# Substitutions in an antibody Fv directed at a Halobacterium cupin

The target was a cupin domain-containing protein from Halobacterium, possibly a single domain of it: MTASETASHVVRRASDVEYETVDAADGMRKGVLLDDSDGAPNFAMRRFVLESGASVPEHTNEVEHEQYVLAGEYTVGIEGETYEVSAGDSLLVPAGAVHWYENDGDEEGAFICVVPNGDDSIELVE

The starting Fv had the sequence: VH: QVQLVESGGGVVQPGRSLRLSCAASGFIFRHYRMHWVRQAPGKGLEWVALIQMHGHRQYYSDSVKGRFTISRDNSKNTLYLQLKSLRPDDTAVYYCVGRGFRLGGELEEHWGQGTLVTVSS VL: DIQMTQSPSSLSASIGDRVTITCRASRHIIDRLNWYQHKPGRAPKLLIYEASILQAGVPSRFSGSGSGTDFTFTISSLQPEDFATYYCQQTYGKIHAFGGGTKVDIK

Folding the sequences together gives this model.
């Protein structure tokens, strides 16, 4: 047997996901589904919730964000364009792209977000 | 320094209209959701209205829906409240309120000092 | 429409007393609740947000707790400058209603 071992597979149950409030956002919660602590070396998969009335100011990230809308209907701004999105839609937010979110519906919105492992910190735009 | 300065209050007769303004400085206005909050004499605080950061959606309390219009001009860092069909029970100090984030991501809330609206015959 | 029931409506207390104020929401609001202090002639001041997070510069004698529908605000040792009216505000969703307020008077 070599000194190293391959990472094990993981199945995470929905009920085991812990959510926390997202800083620099009003009404957004984040659940980390899978990341490098689970042995996923390249990407992190997160589920975000946009509460009814939620708003996230204009910001950028150093890494690209790939998103899949799970639920709700809400507004996304990307590089000066505005989109109404709903369940089943997919988005690419390139690294450095200015974007924002608003959920003006009465129901929660939700999306999967996949990012490269590394620094995905939020930078608010002047 | 951060400032929110309300203006446009005064004495008006029932059924008339008034427009309040709130000039903002010292923060990035477009990162803030803006609210109006009022307090009638001898009464508690009442939330009146909210406008989203980009101005395309507005929310109102039932007591003012259909009569008041909140709006904002992000190029002028100014919040507005158009008060129509005024009633004596609209008499209050009206506060401009901003809740948002500084560039470092810190939550902040700013209040103006208020402007008095008196509705009486 | 989320109704906020705040109690008591007023209380009298002595310097050094522990003061407790409660708010109940008519629906589950997670932790989307703020506490304010309001003194005559001044703008209201945010003390606590998200039910329990103390705003920067607010003395540690102020605290908040609760989640869901039942929330508590506490002053652990009342000081002379704490005479004011206190309000909760729910911030869940689109409508951000205040509670009815609690006037705290010195005995």
């Amino acid at each position: 047997m070599t000194a190293s071992e391959t990472a094990s597979h993981v199945v995470r149950r929905a009920s085991d996901v812990e959510y926390e409030t997202v800083d620099a956002a009003d009404g957004m919660r984040k659940g980390v589904l899978l990341d490098d602590s689970d042995g996923a070396p390249n990407f992190a998969m997160r589920r975000f919730v946009l509460e009814s009335g939620a708003s996230v100011p204009e910001h950028t990230n150093e890494v690209e964000h790939e998103q899949y809308v799970l639920a709700g209907e809400y507004t996304v701004g990307i590089e000066g364009e505005t989109y109404e999105v709903s369940a089943g839609d997919s988005l690419l937010v390139p690294a450095g792209a200015v974007h924002w979110y608003e959920n003006d519906g009465d129901e929660e919105g939700a999306f999967i977000c996949v990012v490269p492992n590394g620094d995905d910190s939020i930078e608010l735009v002047e | 320094q951060v400032q929110l300065v309300e203006s446009g209050g005064g004495v008006v007769q029932p059924g008339r209209s008034l427009r309040l303004s709130c000039a903002a400085s010292g923060f990035i206005f477009r990162h803030y959701r803006m609210h109006w909050v009022r307090q009638a004499p001898g009464k508690g605080l009442e939330w009146v209205a909210l406008i989203q950061m980009h101005g395309h959606r507005q929310y109102y309390s039932d007591s003012v829906k259909g009569r008041f219009t909140i709006s904002r001009d992000n190029s002028k860092n100014t919040l507005y409240l158009q008060l129509k069909s005024l009633r004596p029970d609209d008499t209050a100090v009206y506060y401009c309120v901003g809740r948002g984030f500084r560039l470092g991501g810190e939550l902040e809330e700013h209040w103006g000092q208020g402007t008095l609206v008196t509705v009486s015959s | 429409d989320i109704q906020m029931t705040q109690s008591p409506s007023s209380l009298s207390a002595s310097i050094g007393d522990r003061v407790t104020i409660t708010c109940r929401a008519s629906r589950h609001i997670i932790d989307r609740l703020n506490w304010y202090q309001h003194k005559p002639g001044r703008a209201p001041k945010l003390l606590i947000y998200e039910a329990s997070i103390l705003q920067a510069g607010v003395p540690s004698r102020f605290s908040g707790s609760g989640s869901g529908t039942d929330f508590t605000f506490t002053i652990s040792s009342l000081q002379p400058e704490d005479f004011a009216t206190y309000y909760c505000q729910q911030t869940y969703g689109k409508i951000h209603a205040f509670g009815g307020g609690t006037k705290v008077d010195i005995k």

The site combined strands carrying Ser55, Glu84, Trp100 and Glu102 with acidic loops around Asp26, Glu51, Glu58, Asp104 and Glu126. Binder residues are marked HC (heavy chain) or LC (light chain), and unmarked residues are the target's. Numbering is sequential along each chain rather than by an antibody scheme. Every structure and every verdict on binding came from prediction, not measurement.

Each mutant was built on and compared with the current lead, initially the starting Fv.

## HC His54 to Lys, LC Arg32 to Asn and LC Lys94 to Ser

Predicted affinity decreased. HC Lys54 kept the packing on Trp100 and added a salt bridge to Glu58. However, LC Asn32 reduced the Glu51 salt bridge to a hydrogen bond, and LC Ser94 gave up the Asp106 salt bridge and the hydrogen bond to the Asp104 backbone. The light-chain losses may have outweighed the gain.

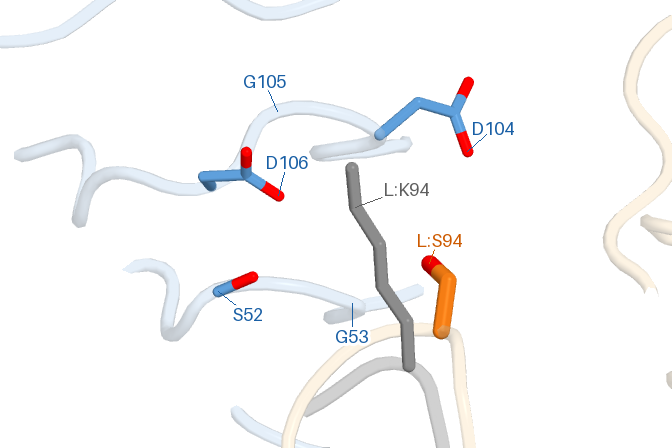
LC Lys94 to Ser near Asp104, Gly105 and Asp106, with the old side chain gray, the new one orange and target residues blue. Dashes in these pictures mark polar contacts in a single prediction; the text counts only contacts that most of the models share.

## HC Arg30 to Trp, HC His31 to Ile and HC Arg33 to Gln

This mutant also ranked worse. The original CDR-H1 residues had formed salt bridges with Glu58 and Asp26 and hydrogen bonds to the backbone of Gly53, Val125 and Glu126. Their replacements offered little beyond packing on Glu126 and Pro57, apparently poor compensation on so polar a surface.

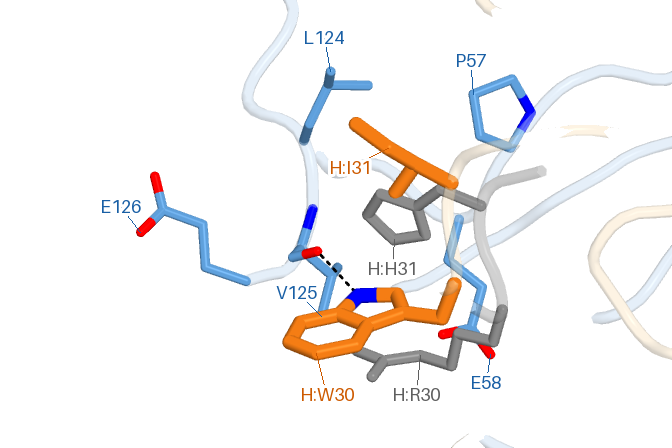
HC Arg30 to Trp and HC His31 to Ile beside Pro57, Glu58, Val125 and Glu126.

## LC Lys94 to Leu

Predicted binding was essentially unchanged. The leucine lost the Asp106 salt bridge and the Asp104 backbone hydrogen bond, but lay against Gly53 and Asp104. Packing could seemingly stand in for charge at this CDR-L3 position. The lysine was retained.

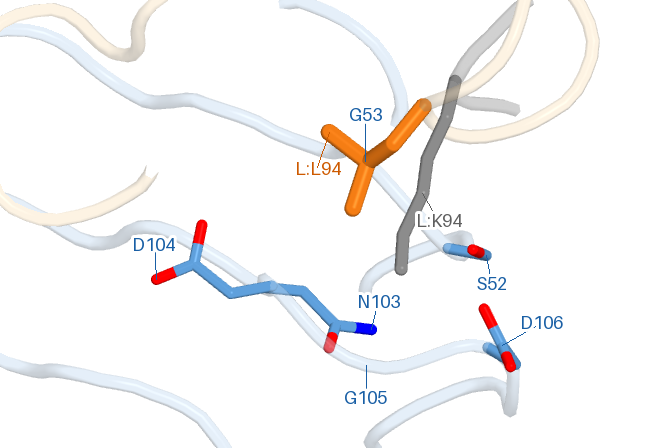
LC Lys94 to Leu among Gly53, Asp104 and Asp106.

## HC Arg33 to Lys

The mutant ranked level with the current lead and was not adopted. Lysine preserved both the Asp26 salt bridge and the hydrogen bond to the Gly53 backbone, and it hydrogen-bonded to Ser55, suggesting that either basic side chain served.

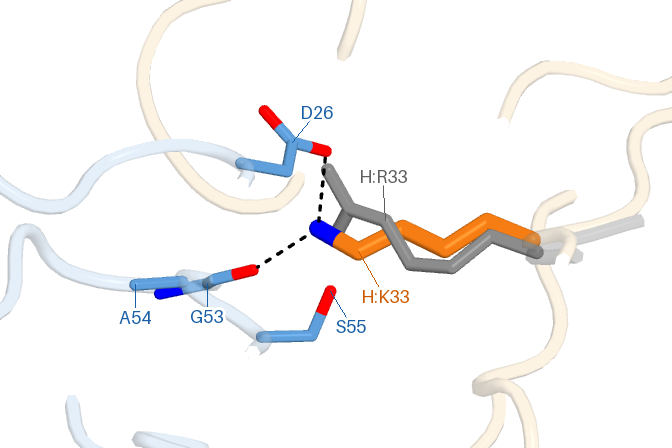
HC Arg33 to Lys with Asp26, Gly53 and Ser55.

## LC Ile30 to Gly

There was no appreciable change in predicted affinity. The isoleucine in CDR-L1 had only grazed Arg29 and Glu51, so little was probably lost when glycine left them uncontacted. The current lead stood.

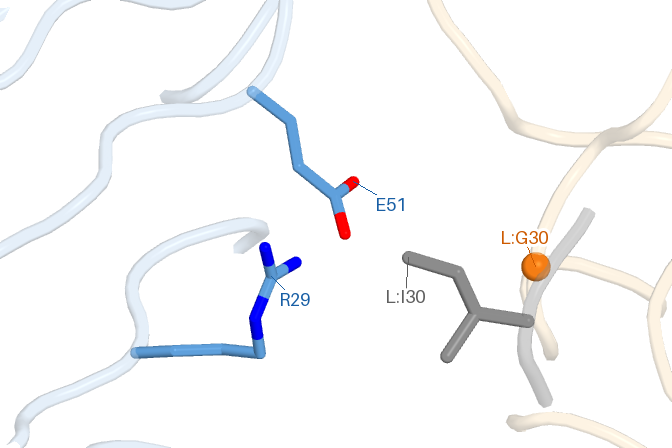
LC Ile30 to Gly opposite Arg29 and Glu51.

## HC His56 to Arg

Predicted affinity increased, and this mutant became the current lead. The CDR-H2 histidine had hydrogen-bonded to Glu102, whereas the longer, positively charged arginine reached Glu84 and formed a salt bridge. With no other substitution present, that ion pair was the likely source of the gain.

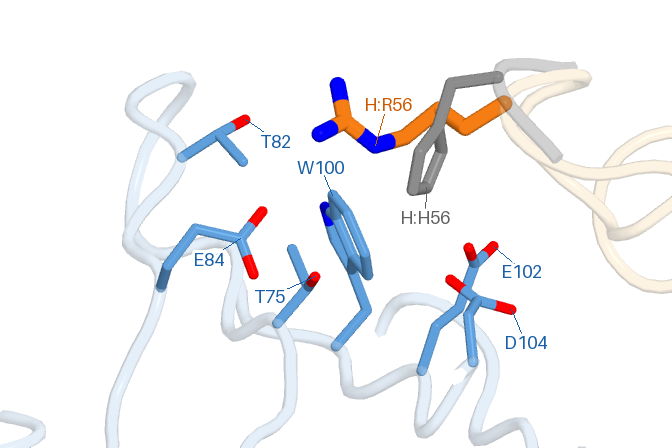
HC His56 to Arg near Glu84, Trp100 and Glu102.

## LC Gly93 to Arg

This mutant was predicted to bind far worse. The glycine had sat lightly against Ser52 and Gly53. Arginine packed on Ser52 without gaining a salt bridge, while HC Gln52 lost its hydrogen bond to the Gly53 backbone and HC Arg33 its packing on Asp26. A large side chain may have disturbed the fit of neighbouring loops.

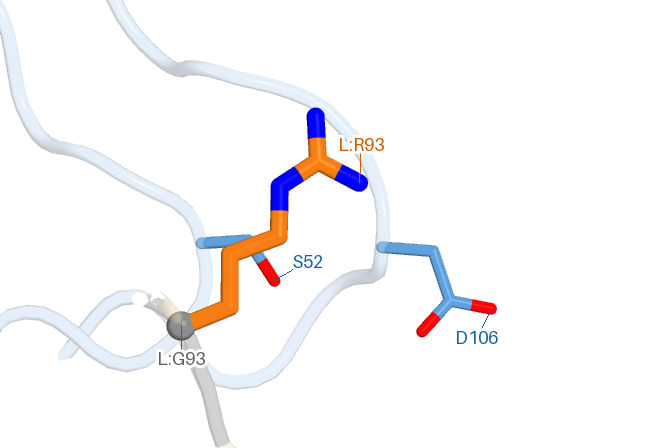
LC Gly93 to Arg with Ser52 and Asp106.

## HC Arg30 to Tyr, LC Tyr92 to Pro and LC Gly93 to Ile

Predicted affinity fell sharply. HC Tyr30 lost the Glu58 salt bridge and the Val125 backbone hydrogen bond, and LC Pro92 abandoned the packing on Glu51. LC Ile93 pressed against Asp26, Gly27 and the stretch from Glu51 to Ala54, which may have represented crowding rather than fit. No single substitution could be assigned the loss.

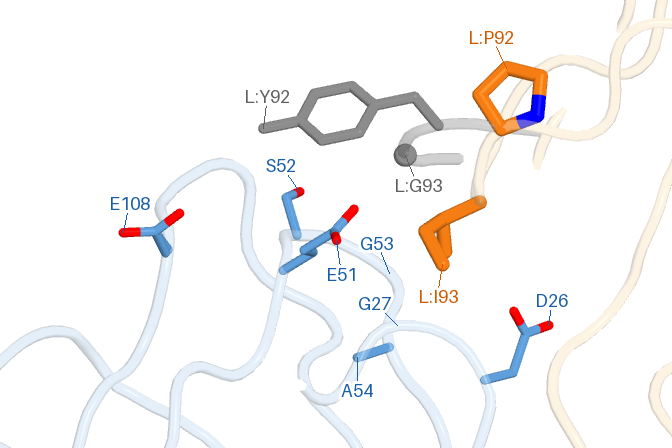
LC Gly93 to Ile and LC Tyr92 to Pro beside Asp26, Glu51, Ser52 and Gly53.

## HC Arg33 to Lys, HC Phe101 to Val and LC Ile30 to Arg

The combination ranked better, and all three substitutions were carried forward. HC Lys33 maintained the Asp26 salt bridge. In CDR-H3, HC Val101 still covered Ala24, Ala25 and Pro57 but no longer leaned on the charged Asp26. LC Arg30 added a salt bridge to Glu51, despite lying near the like-charged Arg29. Since HC Lys33 alone had made little difference earlier, the other two were plausible contributors, though neither was isolated.

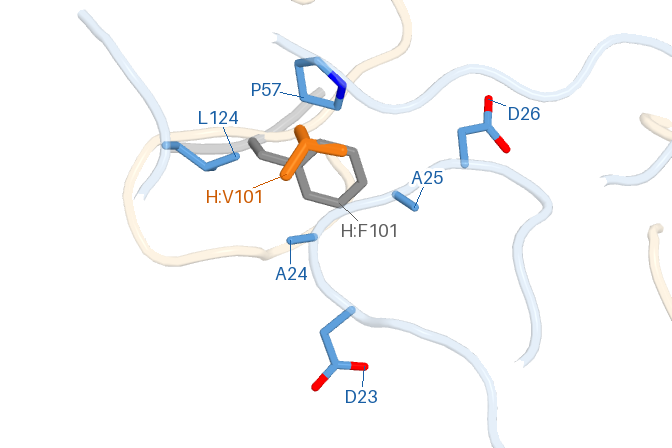
HC Phe101 to Val against Ala24, Ala25, Asp26 and Pro57.

## HC Arg57 to Val, HC Glu106 to Val and LC Glu50 to Ala

The mutant was predicted to bind worse. HC Val57 still packed on Asp104 but could not reproduce the arginine's salt bridge. The two glutamates had made only marginal contact, with Asp23 and Thr21 respectively, and their replacements made none that persisted. The lost ion pair was thus the most evident explanation.

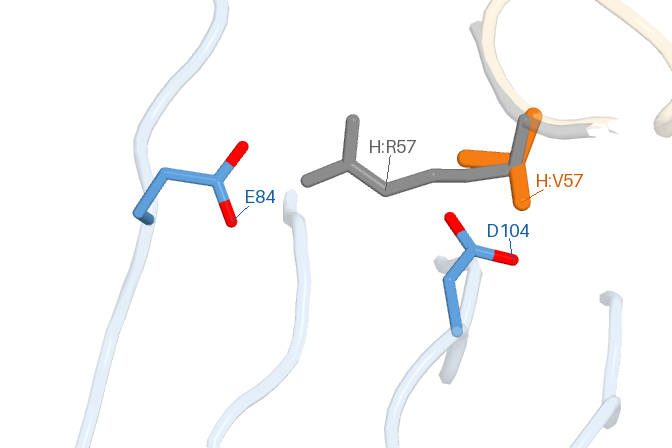
HC Arg57 to Val near Glu84 and Asp104.

## HC Arg56 to His, HC Val101 to Phe and LC Arg30 to Gly

Together these lowered predicted affinity. HC His56 forfeited the Glu84 salt bridge and only brushed Trp100, LC Gly30 lost the Glu51 salt bridge, and HC Phe101 again leaned on Asp26. The result agreed with the earlier benefit of HC Arg56, without separating the three effects.

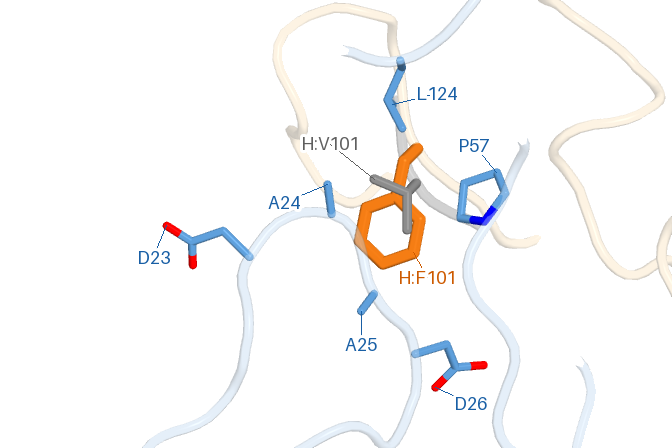
HC Val101 to Phe with Ala24, Ala25, Asp26 and Pro57.

## LC Gly93 to Arg in the HC Lys33 background

Here too the substitution ranked worse, though by less than before. The glycine had formed a backbone-to-backbone hydrogen bond with Ser52, which gave way to packing by the arginine, and HC Lys33 ceased to pack on Asp26 and Ser55. This supported the inference that the close approach left little room for a side chain.

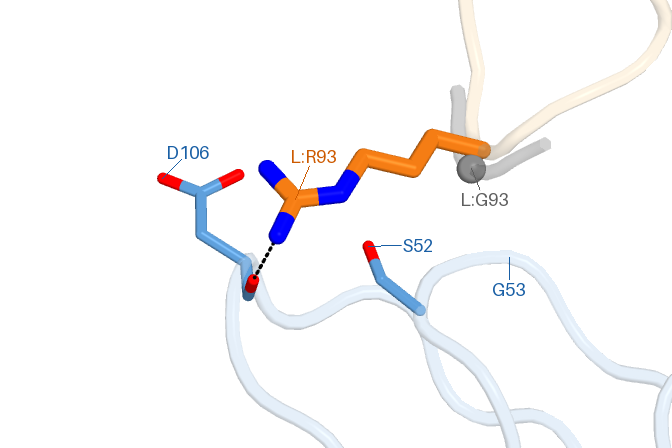
LC Gly93 to Arg beside Ser52, Gly53 and Asp106.

## HC Met53 to Leu, HC Gly104 to Asn and LC Glu50 to Gln

This mutant was predicted to bind better and replaced the current lead. HC Leu53 kept the packing on Ser55 and Pro57 but dropped that on Val56 and Glu102. HC Asn104 made no lasting contact, and LC Gln50, like the glutamate, only skimmed Thr21. Elsewhere, HC Gln52 regained its Gly53 backbone hydrogen bond, and HC His31 and HC His54 packed on Leu124 and Glu58 respectively. Removing a negative charge near an acidic target may have helped, but the contacts gave no clear explanation.

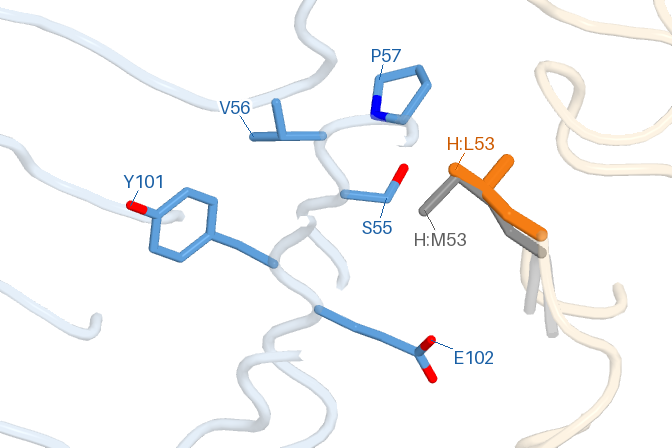
HC Met53 to Leu over Ser55, Val56, Pro57 and Glu102.

## HC Tyr59 to Arg, HC Val101 to Lys and LC Arg32 to Asn

A large decrease in predicted affinity followed. HC Arg59 bonded to the backbone of Asp104, where the tyrosine had engaged its side chain. HC Lys101 left the nonpolar patch of Ala24, Ala25 and Pro57 largely uncovered, and neighbouring HC Arg102 lost its Asp23 salt bridge and Ala24 backbone hydrogen bond. LC Asn32 surrendered salt bridges to Asp26 and Glu51. Positive charge seemed useful only where suitably placed.

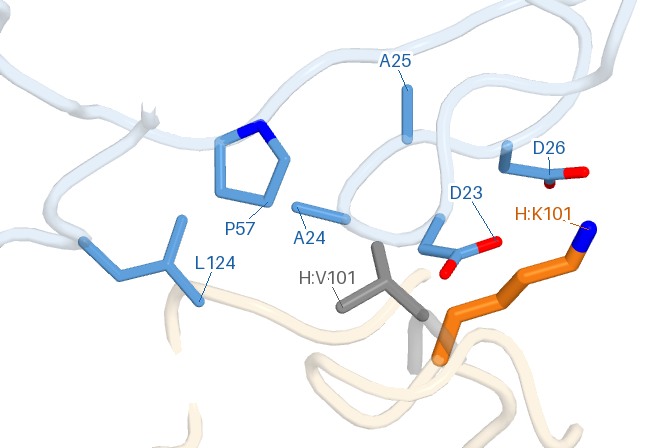
HC Val101 to Lys near Asp23, Ala24, Ala25 and Pro57.

## The resulting design and the preferences of the site

The best design carried HC Lys33, HC Leu53, HC Arg56, HC Val101, HC Asn104, LC Arg30 and LC Gln50. It ranked far better than the starting Fv, with a confidently predicted interface.

Its sequence was: VH: QVQLVESGGGVVQPGRSLRLSCAASGFIFRHYKMHWVRQAPGKGLEWVALIQLHGRRQYYSDSVKGRFTISRDNSKNTLYLQLKSLRPDDTAVYYCVGRGVRLNGELEEHWGQGTLVTVSS VL: DIQMTQSPSSLSASIGDRVTITCRASRHIRDRLNWYQHKPGRAPKLLIYQASILQAGVPSRFSGSGSGTDFTFTISSLQPEDFATYYCQQTYGKIHAFGGGTKVDIK

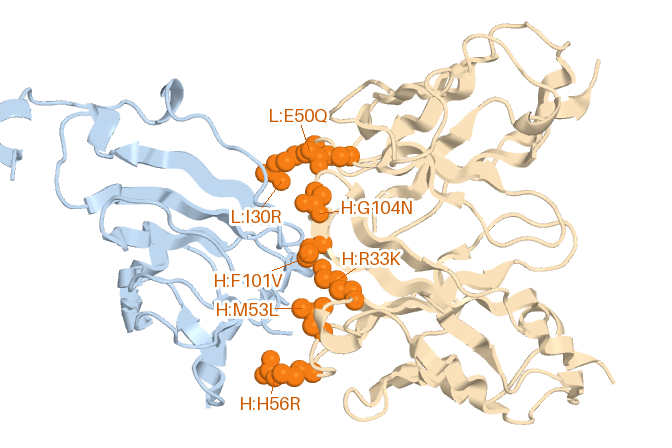
The final complex, with the target pale blue, the binder pale orange and side chains that differ from the start as orange spheres.

The predictions favored basic side chains placed against particular carboxylates. The clearest case was HC Arg56 at Glu84. Others were HC Arg30 at Glu58, lysine or arginine at HC position 33 for Asp26, HC Arg102 at Asp23, LC Arg32 between Asp26 and Glu51, and HC Arg57 beside Asp104, although the last only packed there in the final model. HC His31, HC Gln52 and HC Tyr59 supplied hydrogen bonds to the backbone of Val125 and Gly53 and to Asp104.

Around Ala24, Ala25 and Pro57, the best models used compact nonpolar residues, HC Val101 and HC Leu53, while LC position 94 accepted lysine or leucine. The predictions argued against enlarging LC Gly93 and, on the less direct evidence of combined substitutions, against placing a charge at HC position 101 or neutralizing the basic residues of CDR-H1, CDR-H2 and LC position 32.